A valine on a β-strand of the target, a DUF503 domain-containing protein from Actinomycetota, lies where the CDR1 and CDR2 loops of a designed nanobody meet.

Target sequence: MYTATAVFDLLLPGDSRSLKAKRSYVRPIVAALRRFDVSAAEVGALDLHGRAEIGVAVVAAEAAHAGEVLDSCERLMAGRPEVELLSVRRRWYGDDD

Starting nanobody: EVQLVESGGGLVQPGGSLRLSCAASGFDFKYDVMSWVRQAPGKGLEWVATIGPYGIFIDYVDSVKGRFTISRDNAKKSLYLQMNSLRAEDTAVYYCAKGKLHSRRFEYRGQGTLVTVSS

Computed backbone of the complex, before any changes:
Amino acid sequence: MYTATAVFDLLLPGDSRSLKAKRSYVRPIVAALRRFDVSAAEVGALDLHGRAEIGVAVVAAEAAHAGEVLDSCERLMAGRPEVELLSVRRRWYGDDD
Amino acid sequence: EVQLVESGGGLVQPGGSLRLSCAASGFDFKYDVMSWVRQAPGKGLEWVATIGPYGIFIDYVDSVKGRFTISRDNAKKSLYLQMNSLRAEDTAVYYCAKGKLHSRRFEYRGQGTLVTVSS
Repeated sequence: MYTATAVFDLLLPGDSRSLKAKRSYVRPIVAALRRFDVSAAEVGALDLHGRAEIGVAVVAAEAAHAGEVLDSCERLMAGRPEVELLSVRRRWYGDDD
Repeated sequence: EVQLVESGGGLVQPGGSLRLSCAASGFDFKYDVMSWVRQAPGKGLEWVATIGPYGIFIDYVDSVKGRFTISRDNAKKSLYLQMNSLRAEDTAVYYCAKGKLHSRRFEYRGQGTLVTVSS
């Protein structure tokens, strides 16, 4: 069993000047990610209205499949014109010892 | 401190090729989205290409598609731009940068490397 995670670090538009305005950008993103059958949530920069860190997690029988799911999530994030994708941090947890 | 050092520029004839390199230090390069941007004489900055940390997404400005290839080597903390079929309008100082052109976090770039395409 393999578990893989990714954290997407986003810069939000200049009109994101309140936590309410930030939620209007973040909620659709999290919903879109969940369509890939991942657990998704905002996991960092929670008190900043101009930034968001979005985390996803997936489990799979094979590492290659977990990687394909994360690739799909990353392409979705990179393709969204309303935010700037700054970094992606992936981690792997497996029983392939 | 963050440092980006570009190299590989020079004088070439139209139709020629150059390979630009960018050496990165002072940050965790392997996680960052990286871009090439350029500035022609008397003009503003123009975004050229972007590559994600895992090579999953790559994008180019339309004027260079099919001619330029962005790549990276995370082990060497290096970013590359292979430029083929060069044209006079590609003449510019080329910079590597953290992030995308439209991001305000785009403030980190090196001194650049000059590419001159002339007969």

Every structure and effect described here is predicted, and none comes from measurement. Each trial adds mutations to the template, the best design so far.

That valine is V88. Initially, binder Y31 and V33 form backbone hydrogen bonds with target V88 and L86, while binder D28 makes a salt bridge with target R89. CDR2 also rests against a target helix, and CDR3 reaches target E84.

How would you characterise the impact of D32Y+R104S on the bound state? Binder D32 in CDR1 grazes target L86 and S87, while R104 in CDR3 has no lasting contact. The bound state is predicted to be stabilised, and the variant becomes the template. Y32 lies against target S87 and S104 stays free. The added packing may help, but neither mutation is tested alone.

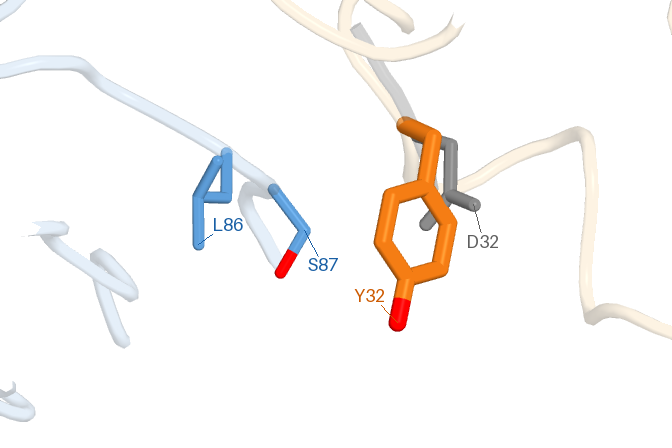
D32Y beside target L86 and S87, with the old side chain gray, the new one orange and target residues blue. Only one of the repeated predictions is pictured each time, with dashes for its possible hydrogen bonds; the description keeps to bonds found in a majority of the models.

If the binder carried Y31D+F57Y, would predicted binding get stronger? Y31 covers target V88 and R89, and F57 in CDR2 touches target E74, A78 and L85. No, it is predicted to weaken greatly. D31 keeps the backbone bond but stops packing against V88, and Y57 retains only A78. The D28 salt bridge and binder Y54's hydrogen bond to V88 also go, suggesting a looser hold on both strand and helix.

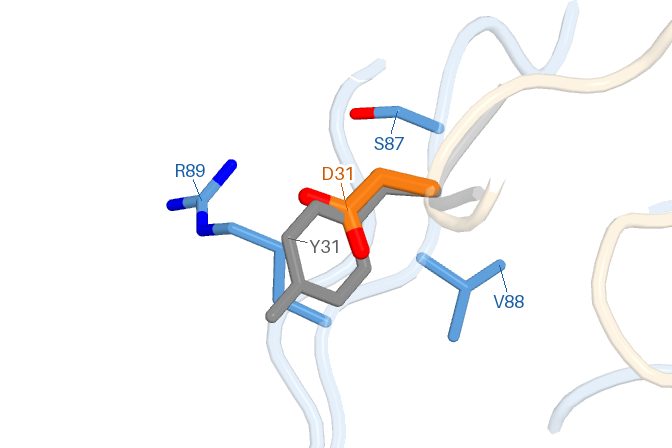
Y31D beside target S87, V88 and R89.

Is the Y31N+Y54F variant predicted to bind less well than the template? Y31 rests on target V88 and R89, while Y54 in CDR2 lies against target V88 and R90 and hydrogen-bonds to their backbone. Yes, far less well in the prediction. N31 loses the V88 packing, F54 keeps its packing but has no hydroxyl to bond with, and the D28 salt bridge disappears. Either mutation could be responsible.

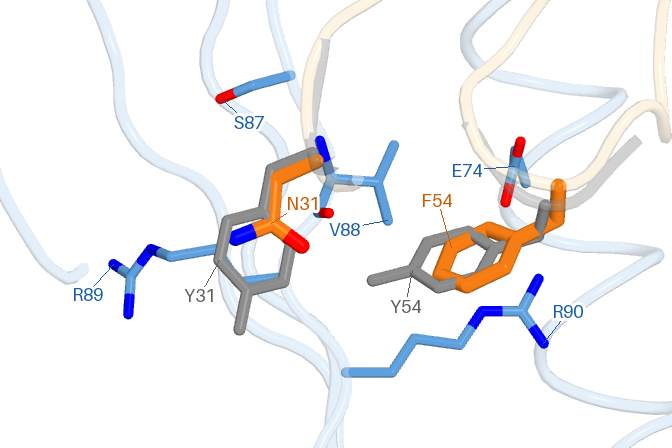
Y31N+Y54F near target V88, R89 and R90.

Does binding survive F57I intact? Binder F57 spans target E74 and A78 on the helix and L85 on the strand. Yes, and predicted binding improves, so I57 joins the template. It trades L85 for target R75, while binder K100 loses its hydrogen bond to the A78 backbone. A compact, branched hydrophobe probably fits this helical surface better than a ring.

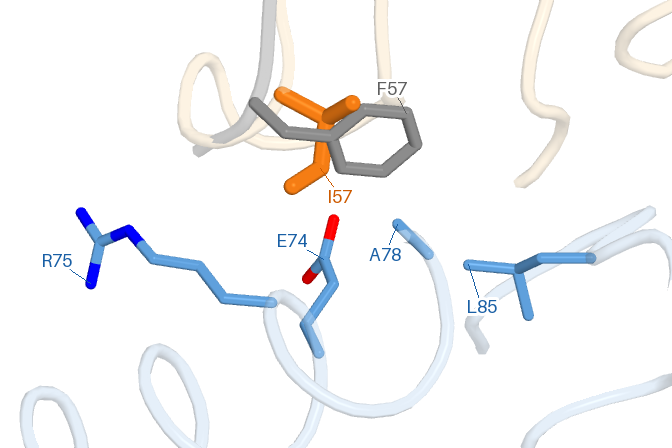
F57I among target E74, R75, A78 and L85.

What does Y31D alone do to the bound state? The binder's ring sits on target V88 and R89. The modelled complex is destabilised. D31 keeps the backbone bond and the R89 contact, but the V88 packing and the D28 salt bridge are lost. A negative charge near the arginine apparently cannot replace the broad aromatic surface.

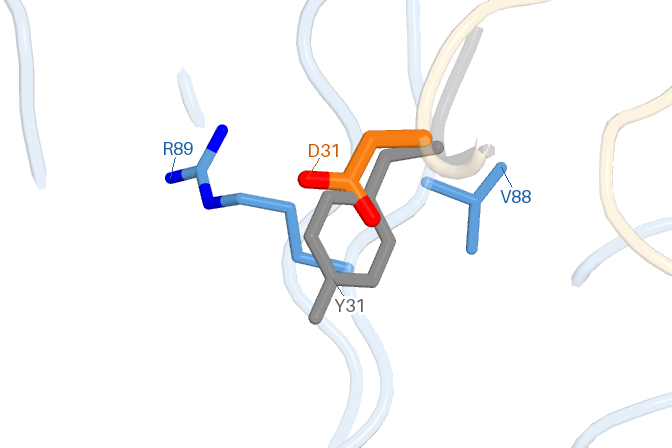
Y31D beside target V88 and R89.

With I57P+L101D, would modelled binding get stronger? Binder I57 meets target E74, R75 and A78, and L101 in CDR3 brushes target E84. No, it is expected to be much weaker. No reliable binding pose emerges, so contacts cannot explain the result. Proline may distort CDR2, or aspartate may repel E84.

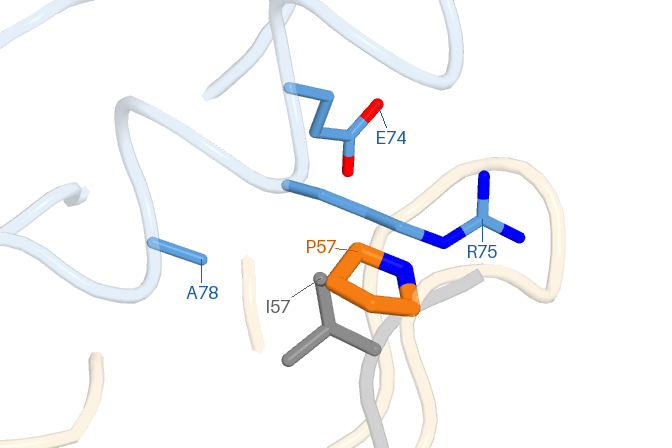
I57P near target E74, R75 and A78.

Would the Y31L+Y54K variant be expected to bind less well than the template? These binder tyrosines together cover target V88 through R90. Yes, predicted binding falls sharply, and the nanobody cannot be placed with confidence. Losing both rings and bringing a positive charge near the target's arginines are plausible causes.

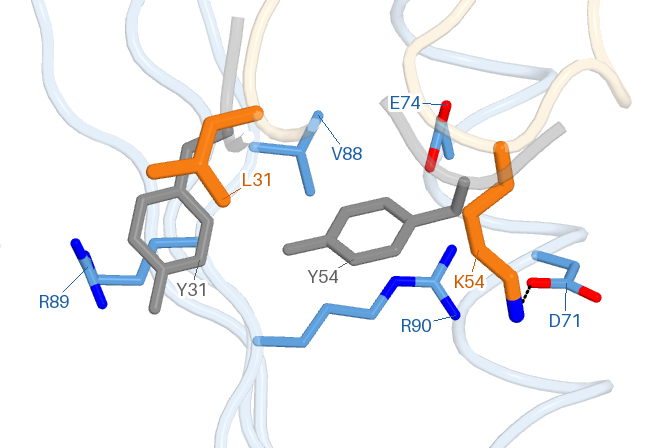
Y31L+Y54K near target E74, V88, R89 and R90.

Does binding survive Y54F+Y108W intact? Binder Y54 bonds to the backbone of target V88 and R90, whereas Y108 in CDR3 has no regular partner. No, it weakens greatly in the prediction. F54 still packs but loses those bonds, W108 gains no steady contact, and the D28 salt bridge goes. The missing hydroxyl is again a likely cause, though W108 may contribute.

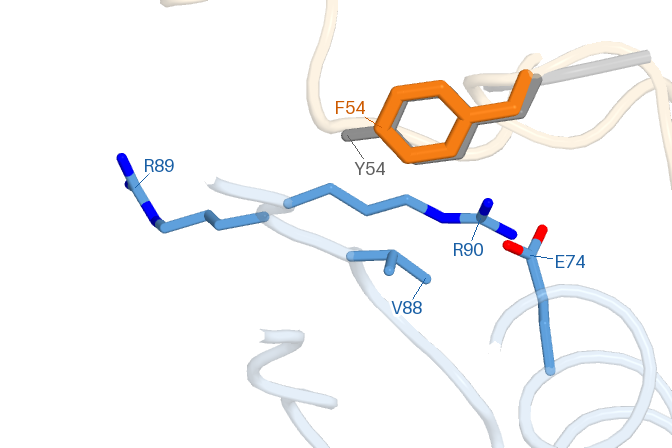
Y54F beside target E74, V88, R89 and R90.

How does Y32R+I57L affect the bound state? Binder Y32 touches target S87, and I57 touches target E74, R75 and A78. The computed complex is destabilised. R32 shifts to target L86, while L57 keeps the same helix partners. The contacts offer no clear explanation.

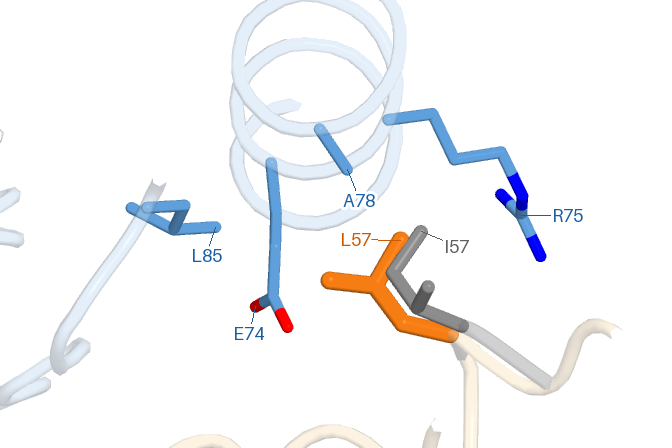
I57L among target E74, R75, A78 and L85.

If the binder carried Y31D+Y54T, would it be expected to hold the target more tightly? Both tyrosines lean on target V88, with Y31 also reaching R89 and Y54 reaching R90. No, a much weaker hold is predicted, with no dependable pose. The short replacements probably cannot cover the strand as the rings do.

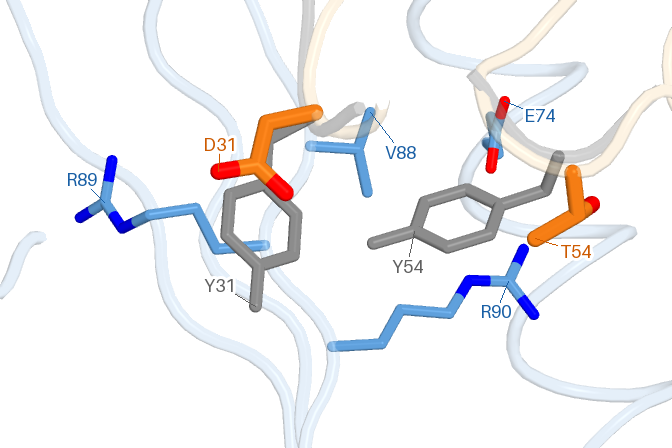
Y31D+Y54T near target E74, V88, R89 and R90.

Is the Y54R+G99S variant predicted to bind less well than the template? Binder Y54 engages target V88 and R90, and G99 in CDR3 skims target E84, L85 and L86. Yes, it is expected to bind far less well, and its placement is uncertain. Arginine may be repelled by R90, or serine may crowd the strand.

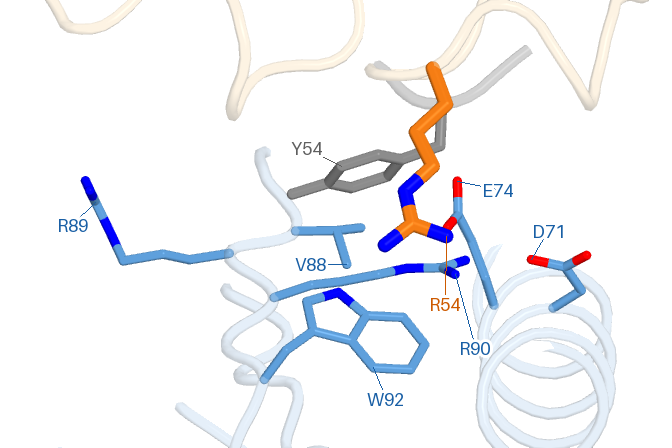
Y54R, with the variant laid onto the earlier design's pose, near target V88, R89, R90 and W92.

Does binding survive Y32A+S103L intact? Binder Y32 rests on target S87, and S103 in CDR3 has no persistent contact. Yes, and predicted binding improves, making this the template. A32 only grazes L86 and S87, but L103 nestles among target L11, L12, P13, V83 and E84, and its backbone bonds to E84. Binder K98 gains packing against target L86, H102 bonds to the target's V83 backbone, and the S104 backbone bonds to E84. Leucine may anchor CDR3 in a hydrophobic patch while alanine leaves it room to settle, but their effects are not separated.

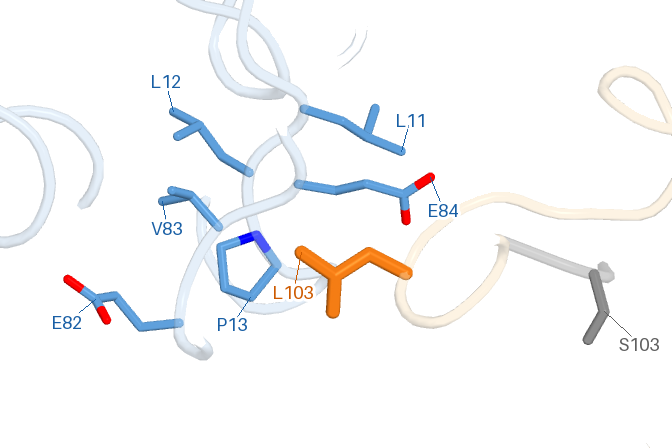
S103L, with the old binder laid onto the new pose, among target L11, L12, P13, V83 and E84.

How would you characterise the effect of L101H+L103F on the complex? Both binder leucines bond to target E84 through their backbone, and L103 occupies the hydrophobic patch. The complex is predicted to be less stable. H101 keeps its bond, but F103 leaves L11, L12 and E84 and lies against target P13, P81, E82 and V83. Binder K98 and H102 lose their packing against L86 and E84, respectively. The ring may be too bulky for leucine's place.

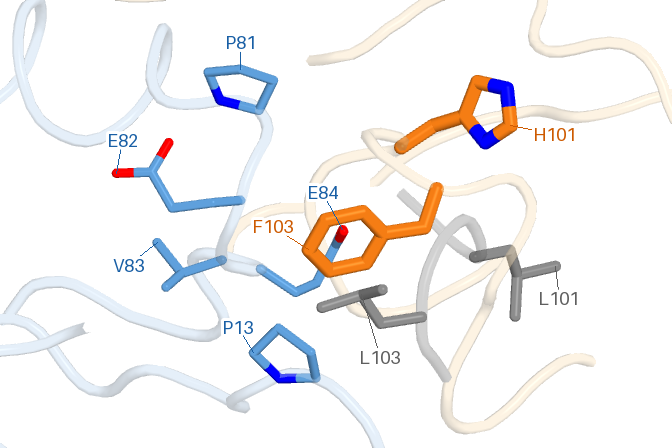
L101H+L103F, with the old binder laid onto the new pose, near target P13 and P81 through E84.

Would A32F+Y54R strengthen predicted binding? Binder A32 lightly touches target L86 and S87, and Y54 bonds to target V88 and R90. No, modelled binding weakens greatly instead. F32 meets S87, while R54 loses the hydrogen bonds and sits close to the like charge of R90. Binder K98 leaves target L86, and H102 loses its bonds to target P81 and V83. Repulsion and a disturbed CDR3 may both contribute.

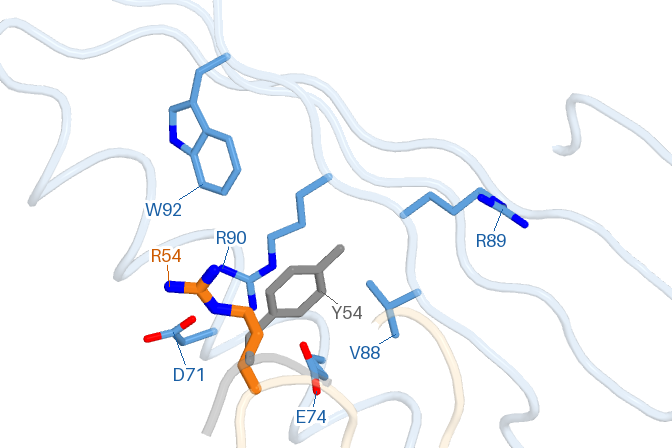
Y54R near target V88, R89, R90 and W92.

Would the A32V+L103F variant be expected to bind less well than the template? Binder A32 skims target L86 and S87, and L103 sits in the patch around target L12 and V83. Yes, much less well, according to the prediction. V32 adds no packing, F103 has no stable contact, and the same K98 and H102 interactions vanish. Extra bulk at either position may unseat CDR3.

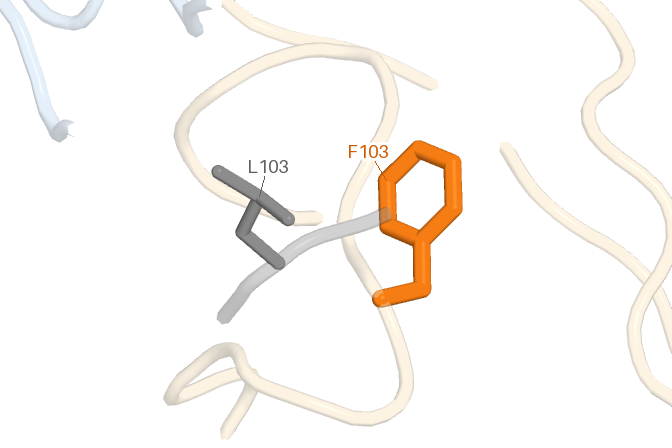
L103F, with the old binder laid onto the new pose and no target residue close enough to draw.

Does binding survive A32N intact? The binder's alanine makes only glancing contact with target L86 and S87. No, predicted binding drops steeply. N32 touches them just as lightly, yet binder K98 loses target L86, H102 loses its bond to target P81, and L103 loses target L11. This single mutation suggests that, with L103 present, position 32 acts indirectly through the seating of CDR3.

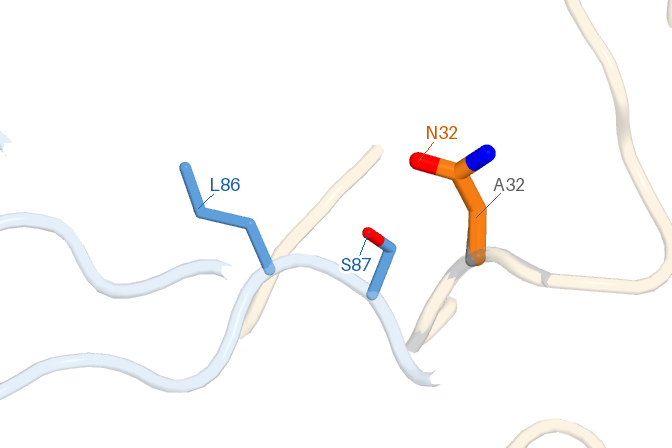
A32N beside target L86 and S87.

The best design is the template from the twelfth trial. It carries D32A+F57I+S103L+R104S relative to the start, has a confidently modelled interface and is predicted to bind far better.

Final nanobody: EVQLVESGGGLVQPGGSLRLSCAASGFDFKYAVMSWVRQAPGKGLEWVATIGPYGIIIDYVDSVKGRFTISRDNAKKSLYLQMNSLRAEDTAVYYCAKGKLHLSRFEYRGQGTLVTVSS

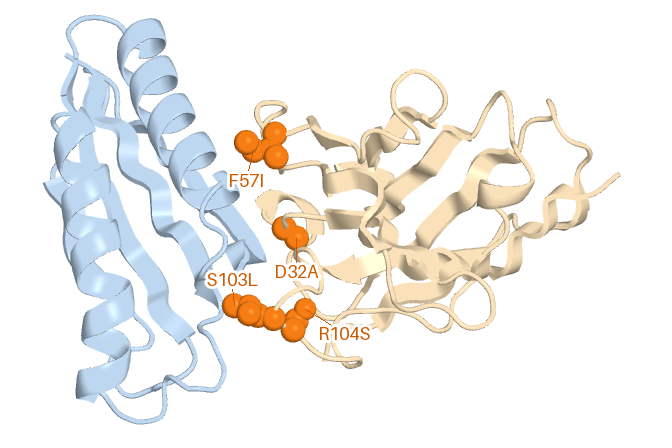
The final complex, with the target pale blue, the binder pale orange and side chains that differ from the start as orange spheres.

The predictions favor a binder that pairs with the target strand through the backbone of positions 31 and 33 and covers target V88 through R90 with tyrosines at 31 and 54, the latter also supplying hydrogen bonds. Isoleucines at 56 and 57 suit the target helix. In CDR3, the predictions favor leucine at 103 for the patch formed by target L11, L12, P13 and V83, with the backbone of binder residues 100 to 104 bonding to target E84 and a small alanine at 32 accompanying this arrangement. They argue against aspartate at 31 and asparagine at 32. Paired mutations also caution against replacing Y54, placing proline at 57 or putting phenylalanine at 103.